# Mutating a minibinder against limonene-1,2-epoxide hydrolase

The target, bacterial limonene-1,2-epoxide hydrolase: MSTDPTKTAMTFFGHWNTGHIDEAIAMLSEVVLYDNVPFPNIVGRENVRKFHRDFGIGTTFTVDWTVTQIAAAGNVVLNERLDVFLHEGGGKIILPVMGTLTVVEGAITVWRDYFDPSDFNRQLALIGK

The starting binder, 63 residues long: MDLFDLIMEGLEALPPDATEDQLTARAYEVYRRRLGPKRFESDGQVVELLVIFAVGVRQVRAQ

The predicted pose of the binder on its target:
């Protein structure tokens, strides 16, 4: 695993963006803290896999999570993104996100995203109507 | 059909004036029925988060 946490972050989002979900999940610590800050967090790599599967990432949705700004503070990668979720029916969510990733010994131990939950819910509500 | 879609289908069956508590109870019922009791219990964090998303979306649609 690279000692460059910025490269780790870019690889991680790249896996999501190319539909290599197993590869993305494999970069997470087994006990990762997955923190969608507006909502209750999830602990554990397998719970992260289950959440994304049950939500439909890789089936009803594909994603393009574009990093727009990135910087490391030690082993924490600050990353601003524009997250696109494209639904198979053609609708999409376009969500500005500010996130952090903590990388320890080659694994992501914290995946934390800040975003507007009302904006997310409003856009998601339009999909499949 | 993904599980989120199944939950949303169950919520859309409720009247437009369903309360948040009624929506939440229905979402958990759909989730539990699909997973069975053992997996429902073990997947509790995932269940809670998906239910919150599903109820939130349904409430927006009802406005």
């Amino acid at each position: 695993m690279s000692t460059d946490p910025t490269k780790t972050a870019m690889t991680f989002f790249g896996h999501w963006n190319t539909g290599h979900i197993d590869e993305a999940i494999a970069m997470l610590s087994e006990v990762v803290l997955y923190d969608n800050v507006p909502f209750p967090n999830i602990v554990g790599r397998e719970n992260v896999r289950k959440f994304h599967r049950d939500f439909g990432i890789g089936t009803t949705f594909t994603v393009d999570w574009t990093v727009t700004q990135i910087a490391a503070a030690g082993n924490v990668v600050l990353n601003e993104r524009l997250d696109v979720f494209l639904h198979e029916g053609g609708g999409k969510i376009i969500l500005p996100v500010m996130g952090t990733l903590t990388v320890v010994e080659g694994a992501i131990t914290v995946w934390r995203d800040y975003f507007d939950p009302s904006d997310f819910n409003r856009q998601l509500a339009l999909i499949g109507k | 059909m993904d599980l989120f879609d199944l939950i949303m289908e169950g919520l859309e069956a409720l009247p437009p004036d369903a309360t948040e508590d009624q929506l939440t109870a229905r979402a958990y019922e759909v989730y539990r029925r699909r997973l069975g009791p053992k997996r429902f219990e073990s997947d509790g964090q995932v269940v809670e988060l998906l239910v919150i998303f599903a109820v939130g979306v349904r409430q927006v649609r009802a406005q």

The site centred on a hydrophobic patch formed by target F39, I42, F51, F55, F120 and L124, with K50 and D54 alongside. The binder laid its third helix across this patch, while its N-terminus met the target around D54. All structures and binding outcomes described here were computed, not measured. Each mutant was compared with the parent sequence, meaning the best design up to that point.

## Mutant 1

Y to L at position 31 and L to R at position 50 ranked far lower, with no reliable pose. Binder Y31, in helix 2, had hydrogen-bonded to target D54, and L50 had rested against target F51, D54 and F55. Burying a charge among those rings was probably costly.

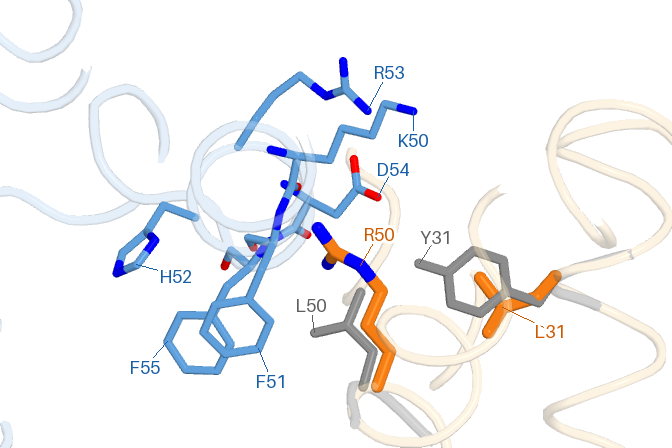
Positions 31 (Y to L) and 50 (L to R) overlaid on the parent pose near target F51, D54 and F55, with old side chains gray, new ones orange and target residues blue. Dashes in these pictures mark polar contacts in a single prediction; the discussion ignores those that don't recur across predictions.

## Mutant 2

With Q to M at position 45 and V to F at position 46, the modelled interaction got much weaker. No convincing complex emerged. Methionine could not replace glutamine's hydrogen bond to the target V43 backbone, and phenylalanine may have fitted poorly where valine met target N47, K50 and F51.

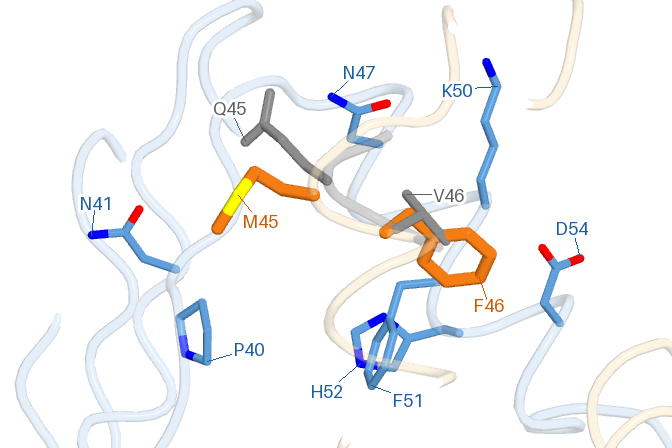
Positions 45 (Q to M) and 46 (V to F) on the parent pose, near target N47, K50 and F51.

## Mutant 3

Combining L to I at position 50 with F to N at position 53 lowered the ranking sharply and left the pose uncertain. Binder F53 had contacted target F39, F51, F55 and F120, an aromatic pocket unlikely to welcome a small polar amide.

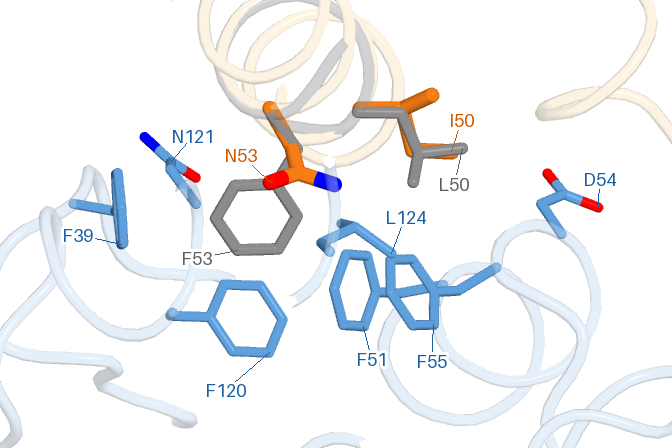
Positions 50 (L to I) and 53 (F to N) on the parent pose, among target F39, F51, F55 and F120.

## Mutant 4

Q to W at position 45 with E to L at position 48 ranked lower. Leucine kept glutamate's contact with target P40. Tryptophan also settled on that proline, giving up target I42 and the hydrogen bond to V43, while binder D43 stopped packing against target K50. The added hydrophobic surface apparently did not compensate.

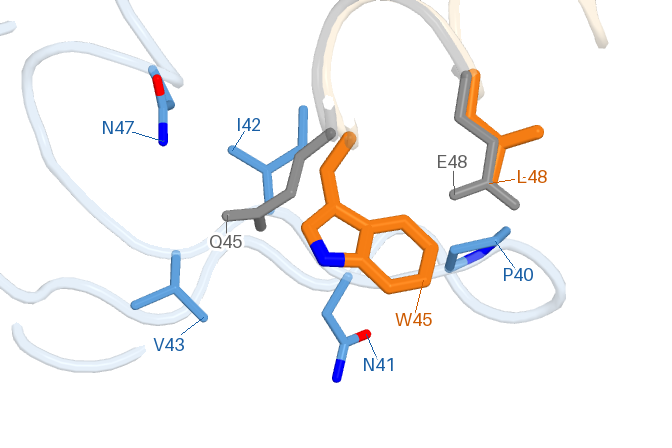
Positions 45 (Q to W) and 48 (E to L) beside target P40, I42 and V43.

## Mutant 5

R to H at position 39 and L to F at position 49 greatly weakened the modelled interaction. The pair removed a positive charge near target R53 and enlarged a side chain lying against target F39, I42 and F51. Crowding seemed plausible, but there was no dependable pose to inspect.

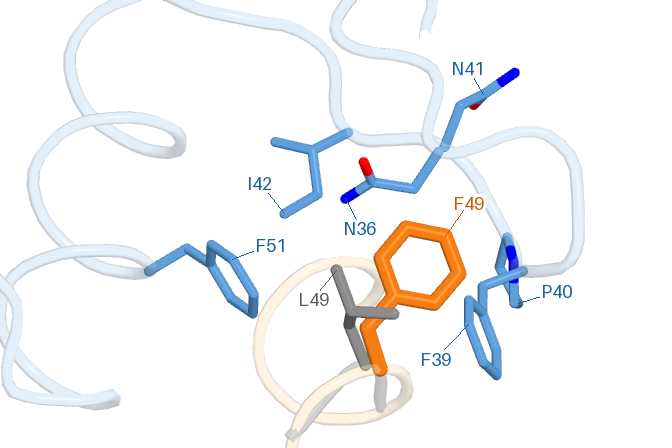
L to F at position 49 on the parent pose, near target F39, I42 and F51.

## Mutant 6

V to S at position 46, paired with L to F at position 49, ranked about the same and was not kept. The binder sat differently: serine left valine's site for target F39 and P40, while phenylalanine met target F39 and P117 and made a backbone hydrogen bond to N121. A similar rank thus concealed a different interface.

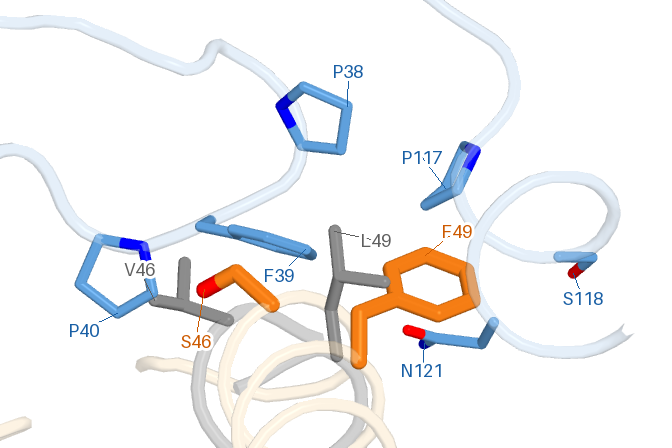
Positions 46 (V to S) and 49 (L to F) near target F39, P40 and P117, with the parent overlaid on the new pose.

## Mutant 7

The ranking fell steeply with D to L at position 43 and L to K at position 50. The binder could not be placed reliably. It had lost the aspartate that formed a salt bridge with target K50, and lysine presumably suited target F51 and F55 poorly.

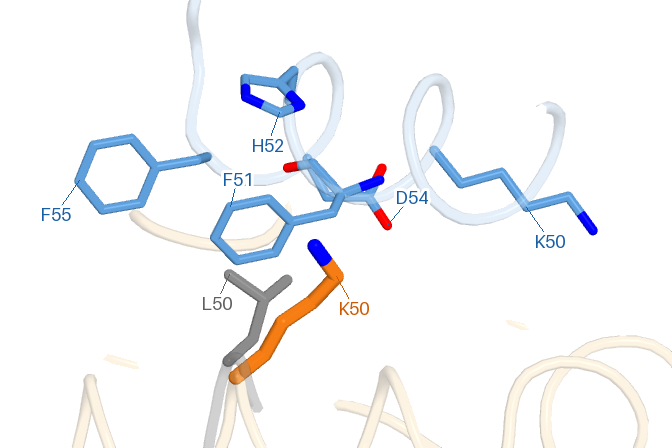
L to K at position 50 on the parent pose, near target F51, D54 and F55.

## Mutant 8

F to H at position 4 plus Q to I at position 45 ranked far lower, without a credible pose. Binder F4, in helix 1, had leaned on target F55 and L124, where the more polar histidine may have been a poor substitute. Isoleucine also lacked the amide that had bonded to target V43.

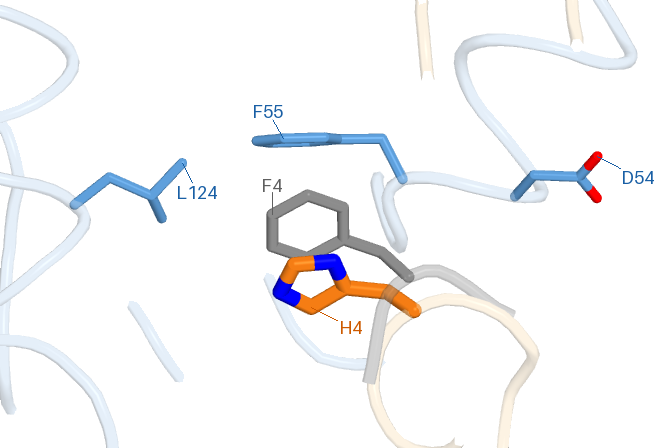
F to H at position 4 on the parent pose, beside target D54, F55 and L124.

## Mutant 9

After Q to W at position 45 and V to N at position 46, the modelled interaction got weaker. The pose changed, leaving tryptophan without a stable partner and asparagine just grazing target P38. Both positions had lost their hold on the target stretch from I42 to F51.

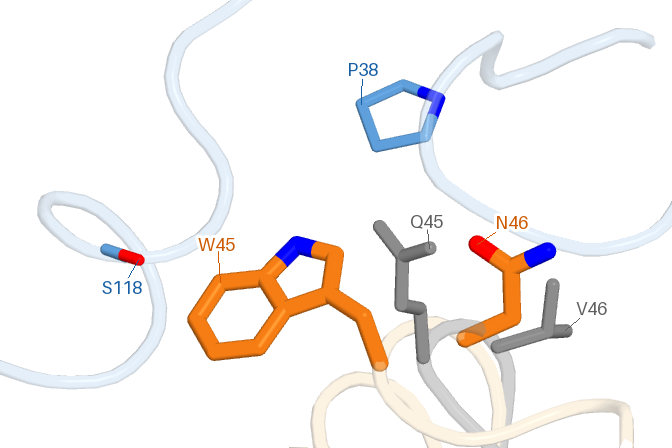
Positions 45 (Q to W) and 46 (V to N) with target P38 and S118, the parent overlaid on the new pose.

## Mutant 10

D to F at position 5 and D to Q at position 43 left the ranking essentially unchanged, so the parent sequence stayed. Binder D5 had only brushed target T60, whereas phenylalanine reached target F61, H87 and I127. Glutamine still touched target K50 but lost the salt bridge. Gain and loss may have cancelled.

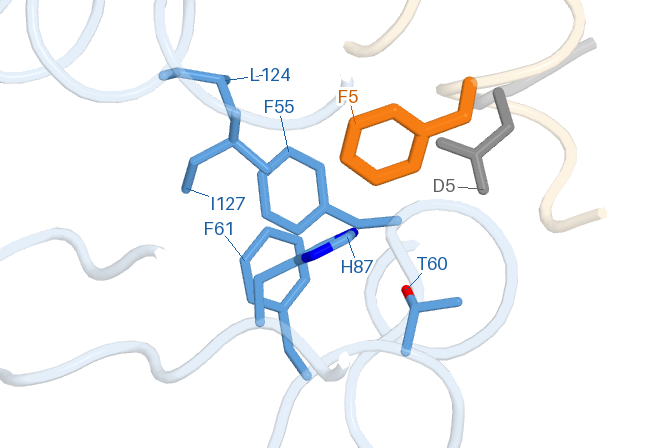
D to F at position 5 near target F61, H87 and I127.

## Mutant 11

Q to T at position 45 with L to H at position 50 ranked much lower and gave no trustworthy pose. Threonine was probably too short to reach the target V43 backbone, and histidine too polar to replace leucine against target F51 and F55.

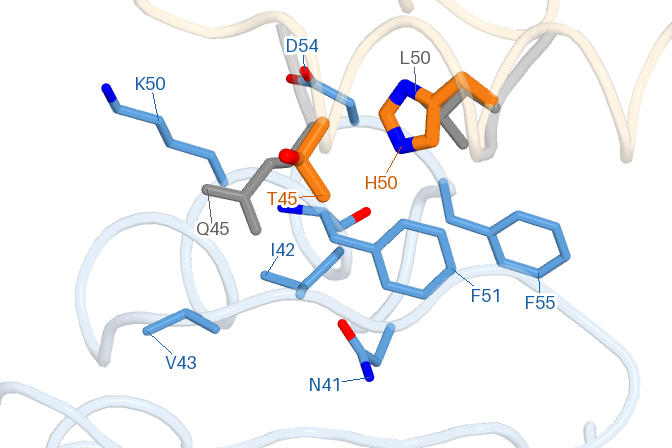
Positions 45 (Q to T) and 50 (L to H) on the parent pose, near target V43, F51 and F55.

## Mutant 12

F to D at position 4 and R to W at position 61 made the modelled interaction far weaker, with the pose unresolved. Two likely anchors went together: the ring against target F55 and L124, and the arginine that hydrogen-bonded to the target backbone at A125 and I127.

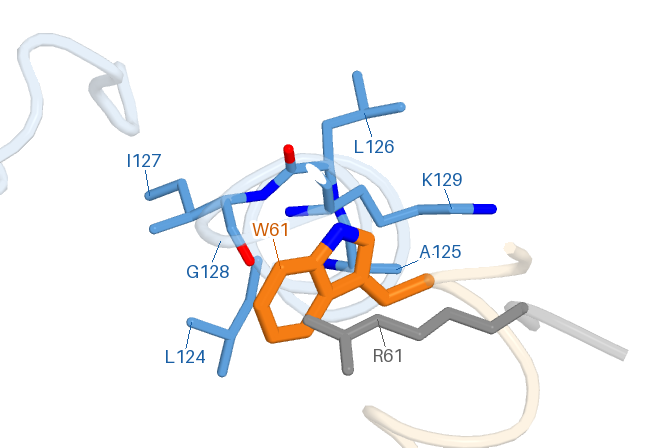
R to W at position 61 on the parent pose, beside target A125, I127 and K129.

## Mutant 13

L to G at position 49 with F to I at position 53 ranked far higher and became the parent sequence. Glycine gave up target F39 and I42 and scarcely reached F51. Isoleucine kept target F39, F51 and F120 but not F55, while binder V57 gained target N121.

These contacts alone did not explain so large a gain. Trimming two side chains one turn apart may have let helix 3 seat better, despite glycine's usual cost in a helix, but neither mutation was tested alone.

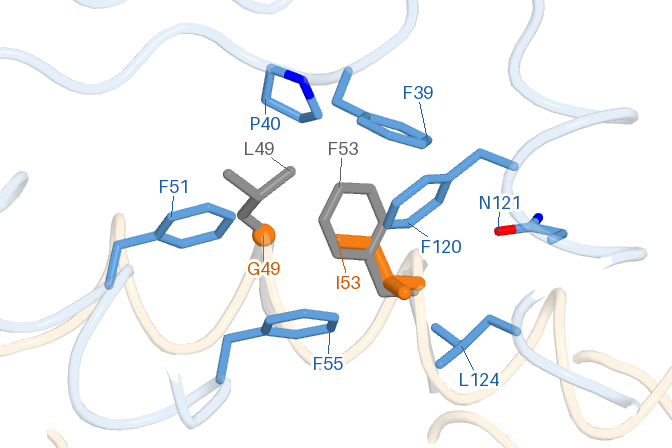
Positions 49 (L to G) and 53 (F to I) among target F39, F51, F55 and F120.

## Mutant 14

With D to P at position 2 and S to E at position 42, the modelled interaction got stronger, and both were carried forward. Proline lay against target G56 and T60, giving up aspartate's hydrogen bonds to T59 and T60. Next door, binder L3 gained a backbone-to-backbone hydrogen bond with target D54, perhaps because proline stiffened the N-terminus. Position 42 had no lasting target contact before or after.

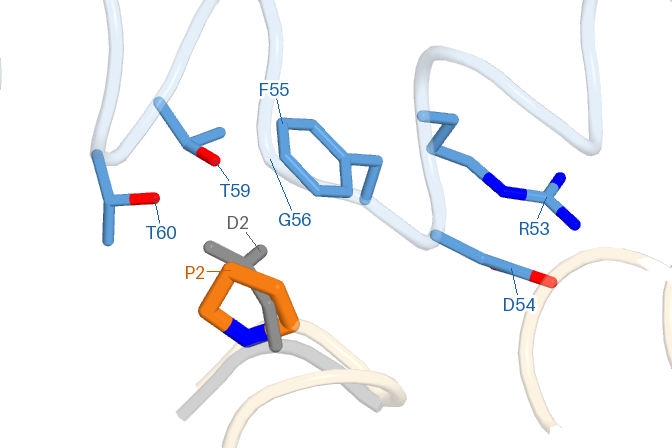
D to P at position 2 near target D54, G56, T59 and T60.

## Mutant 15

V to Y at position 46 and V to R at position 57 ranked lower than the new parent sequence. Tyrosine added a hydrogen bond to target D54, and arginine bonded to the target backbone at L124 and I127 but lost N121. Binder Q45 lost its bond to target V43, and binder D43 its packing against target K50. The larger side chains seemed to make new bonds at the expense of the existing fit.

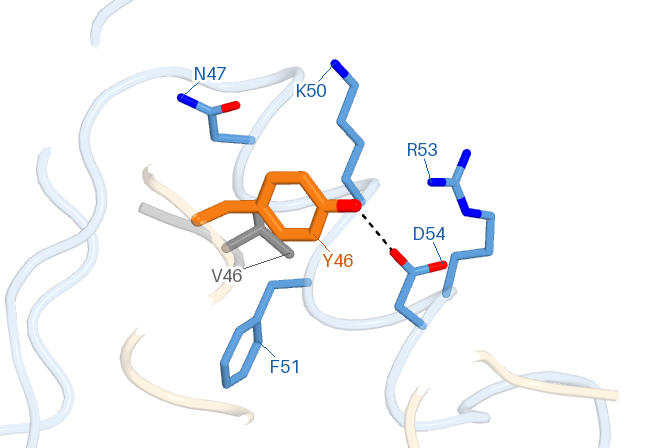
V to Y at position 46 beside target N47, K50, F51 and D54.

## Mutant 16

The modelled interaction weakened with D to S at position 5 and V to E at position 57. Serine found no stable partner, and glutamate kept target L124 and A125 but not N121. Binder I53 lost target F120, and binder R61 its bonds to target A125 and I127. A carboxylate on this largely nonpolar surface may have unsettled the helix end.

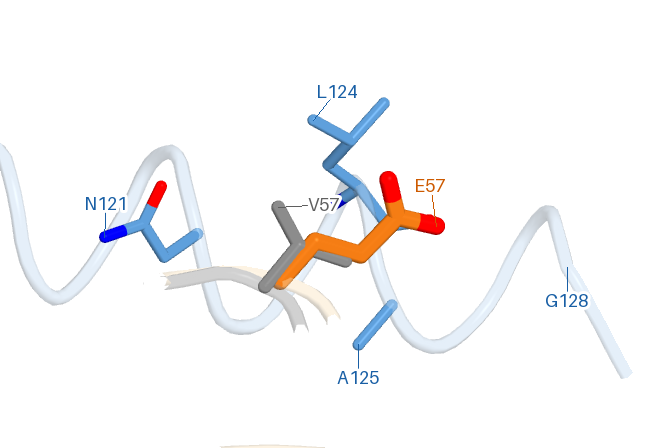
V to E at position 57 near target N121, L124 and A125.

## Mutant 17

D to A at position 5 together with D to N at position 43 ranked lower. Alanine lost a marginal contact with target T60, and asparagine exchanged the salt bridge to target K50 for a neutral hydrogen bond. The charge probably helped, and in mutant 10 the added phenylalanine may have masked its loss.

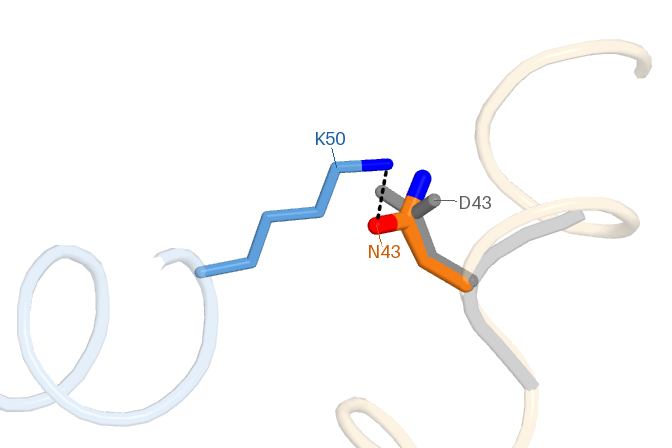
D to N at position 43 beside target K50.

## Mutant 18

Y to H at position 31 and V to L at position 46 gave a weaker modelled interaction. Tyrosine had by now only skimmed target D54, and histidine made no steady contact. Leucine reached target I42 instead of F51, while binder D43 lost its packing against target K50, suggesting a poorer local fit.

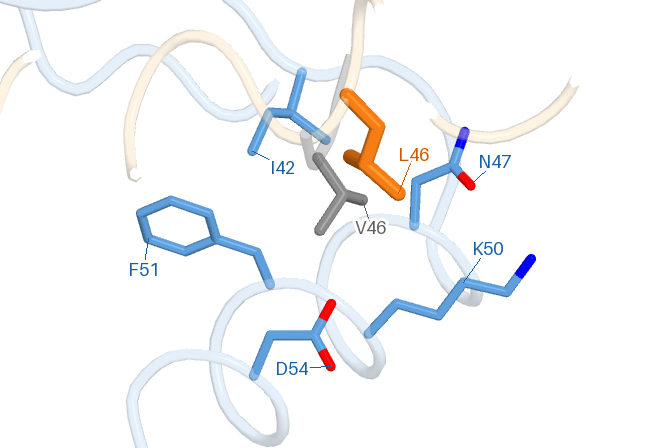
V to L at position 46 among target I42, N47, K50 and F51.

## Mutant 19

V to I at position 46 with L to Y at position 50 ranked lower. Both positions kept their partners, and tyrosine added a hydrogen bond to the target F51 backbone. However, binder D43 and I53 lost their packing against target K50 and F120, respectively, as though the extra bulk propped the helix away.

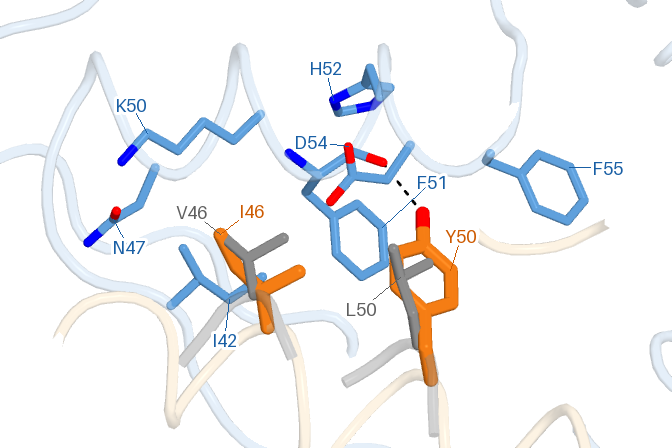
Positions 46 (V to I) and 50 (L to Y) near target K50, F51, D54 and F55.

## What this target wants from a binder

Mutant 14 was the best design and ranked far higher than the start, with a confidently predicted interface. It carried D to P at position 2, S to E at position 42, L to G at position 49 and F to I at position 53.

Its sequence: MPLFDLIMEGLEALPPDATEDQLTARAYEVYRRRLGPKRFEEDGQVVEGLVIIAVGVRQVRAQ

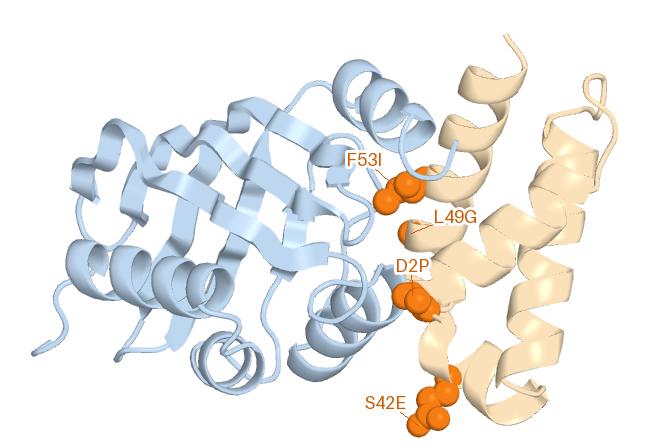
The final complex, with the target pale blue, the binder pale orange and side chains that differ from the start as orange spheres.

Because mutations came in pairs, preferences at single positions remained inferences. The predictions favored compact aliphatic side chains against the target's hydrophobic patch: binder V46, L50, I53 and V57, with glycine at position 49. At the N-terminus they favored P2 and an aromatic F4, with the backbone of residues 3 and 4 bonded to target D54.

Around that core, they favored an acid at binder position 43 for target K50, and hydrogen-bonding side chains, Q45 and R61, for the target backbone. They disfavored charged or polar replacements at binder positions 4, 50, 53 and 57, and extra bulk at 46 and 50, even when it brought new hydrogen bonds.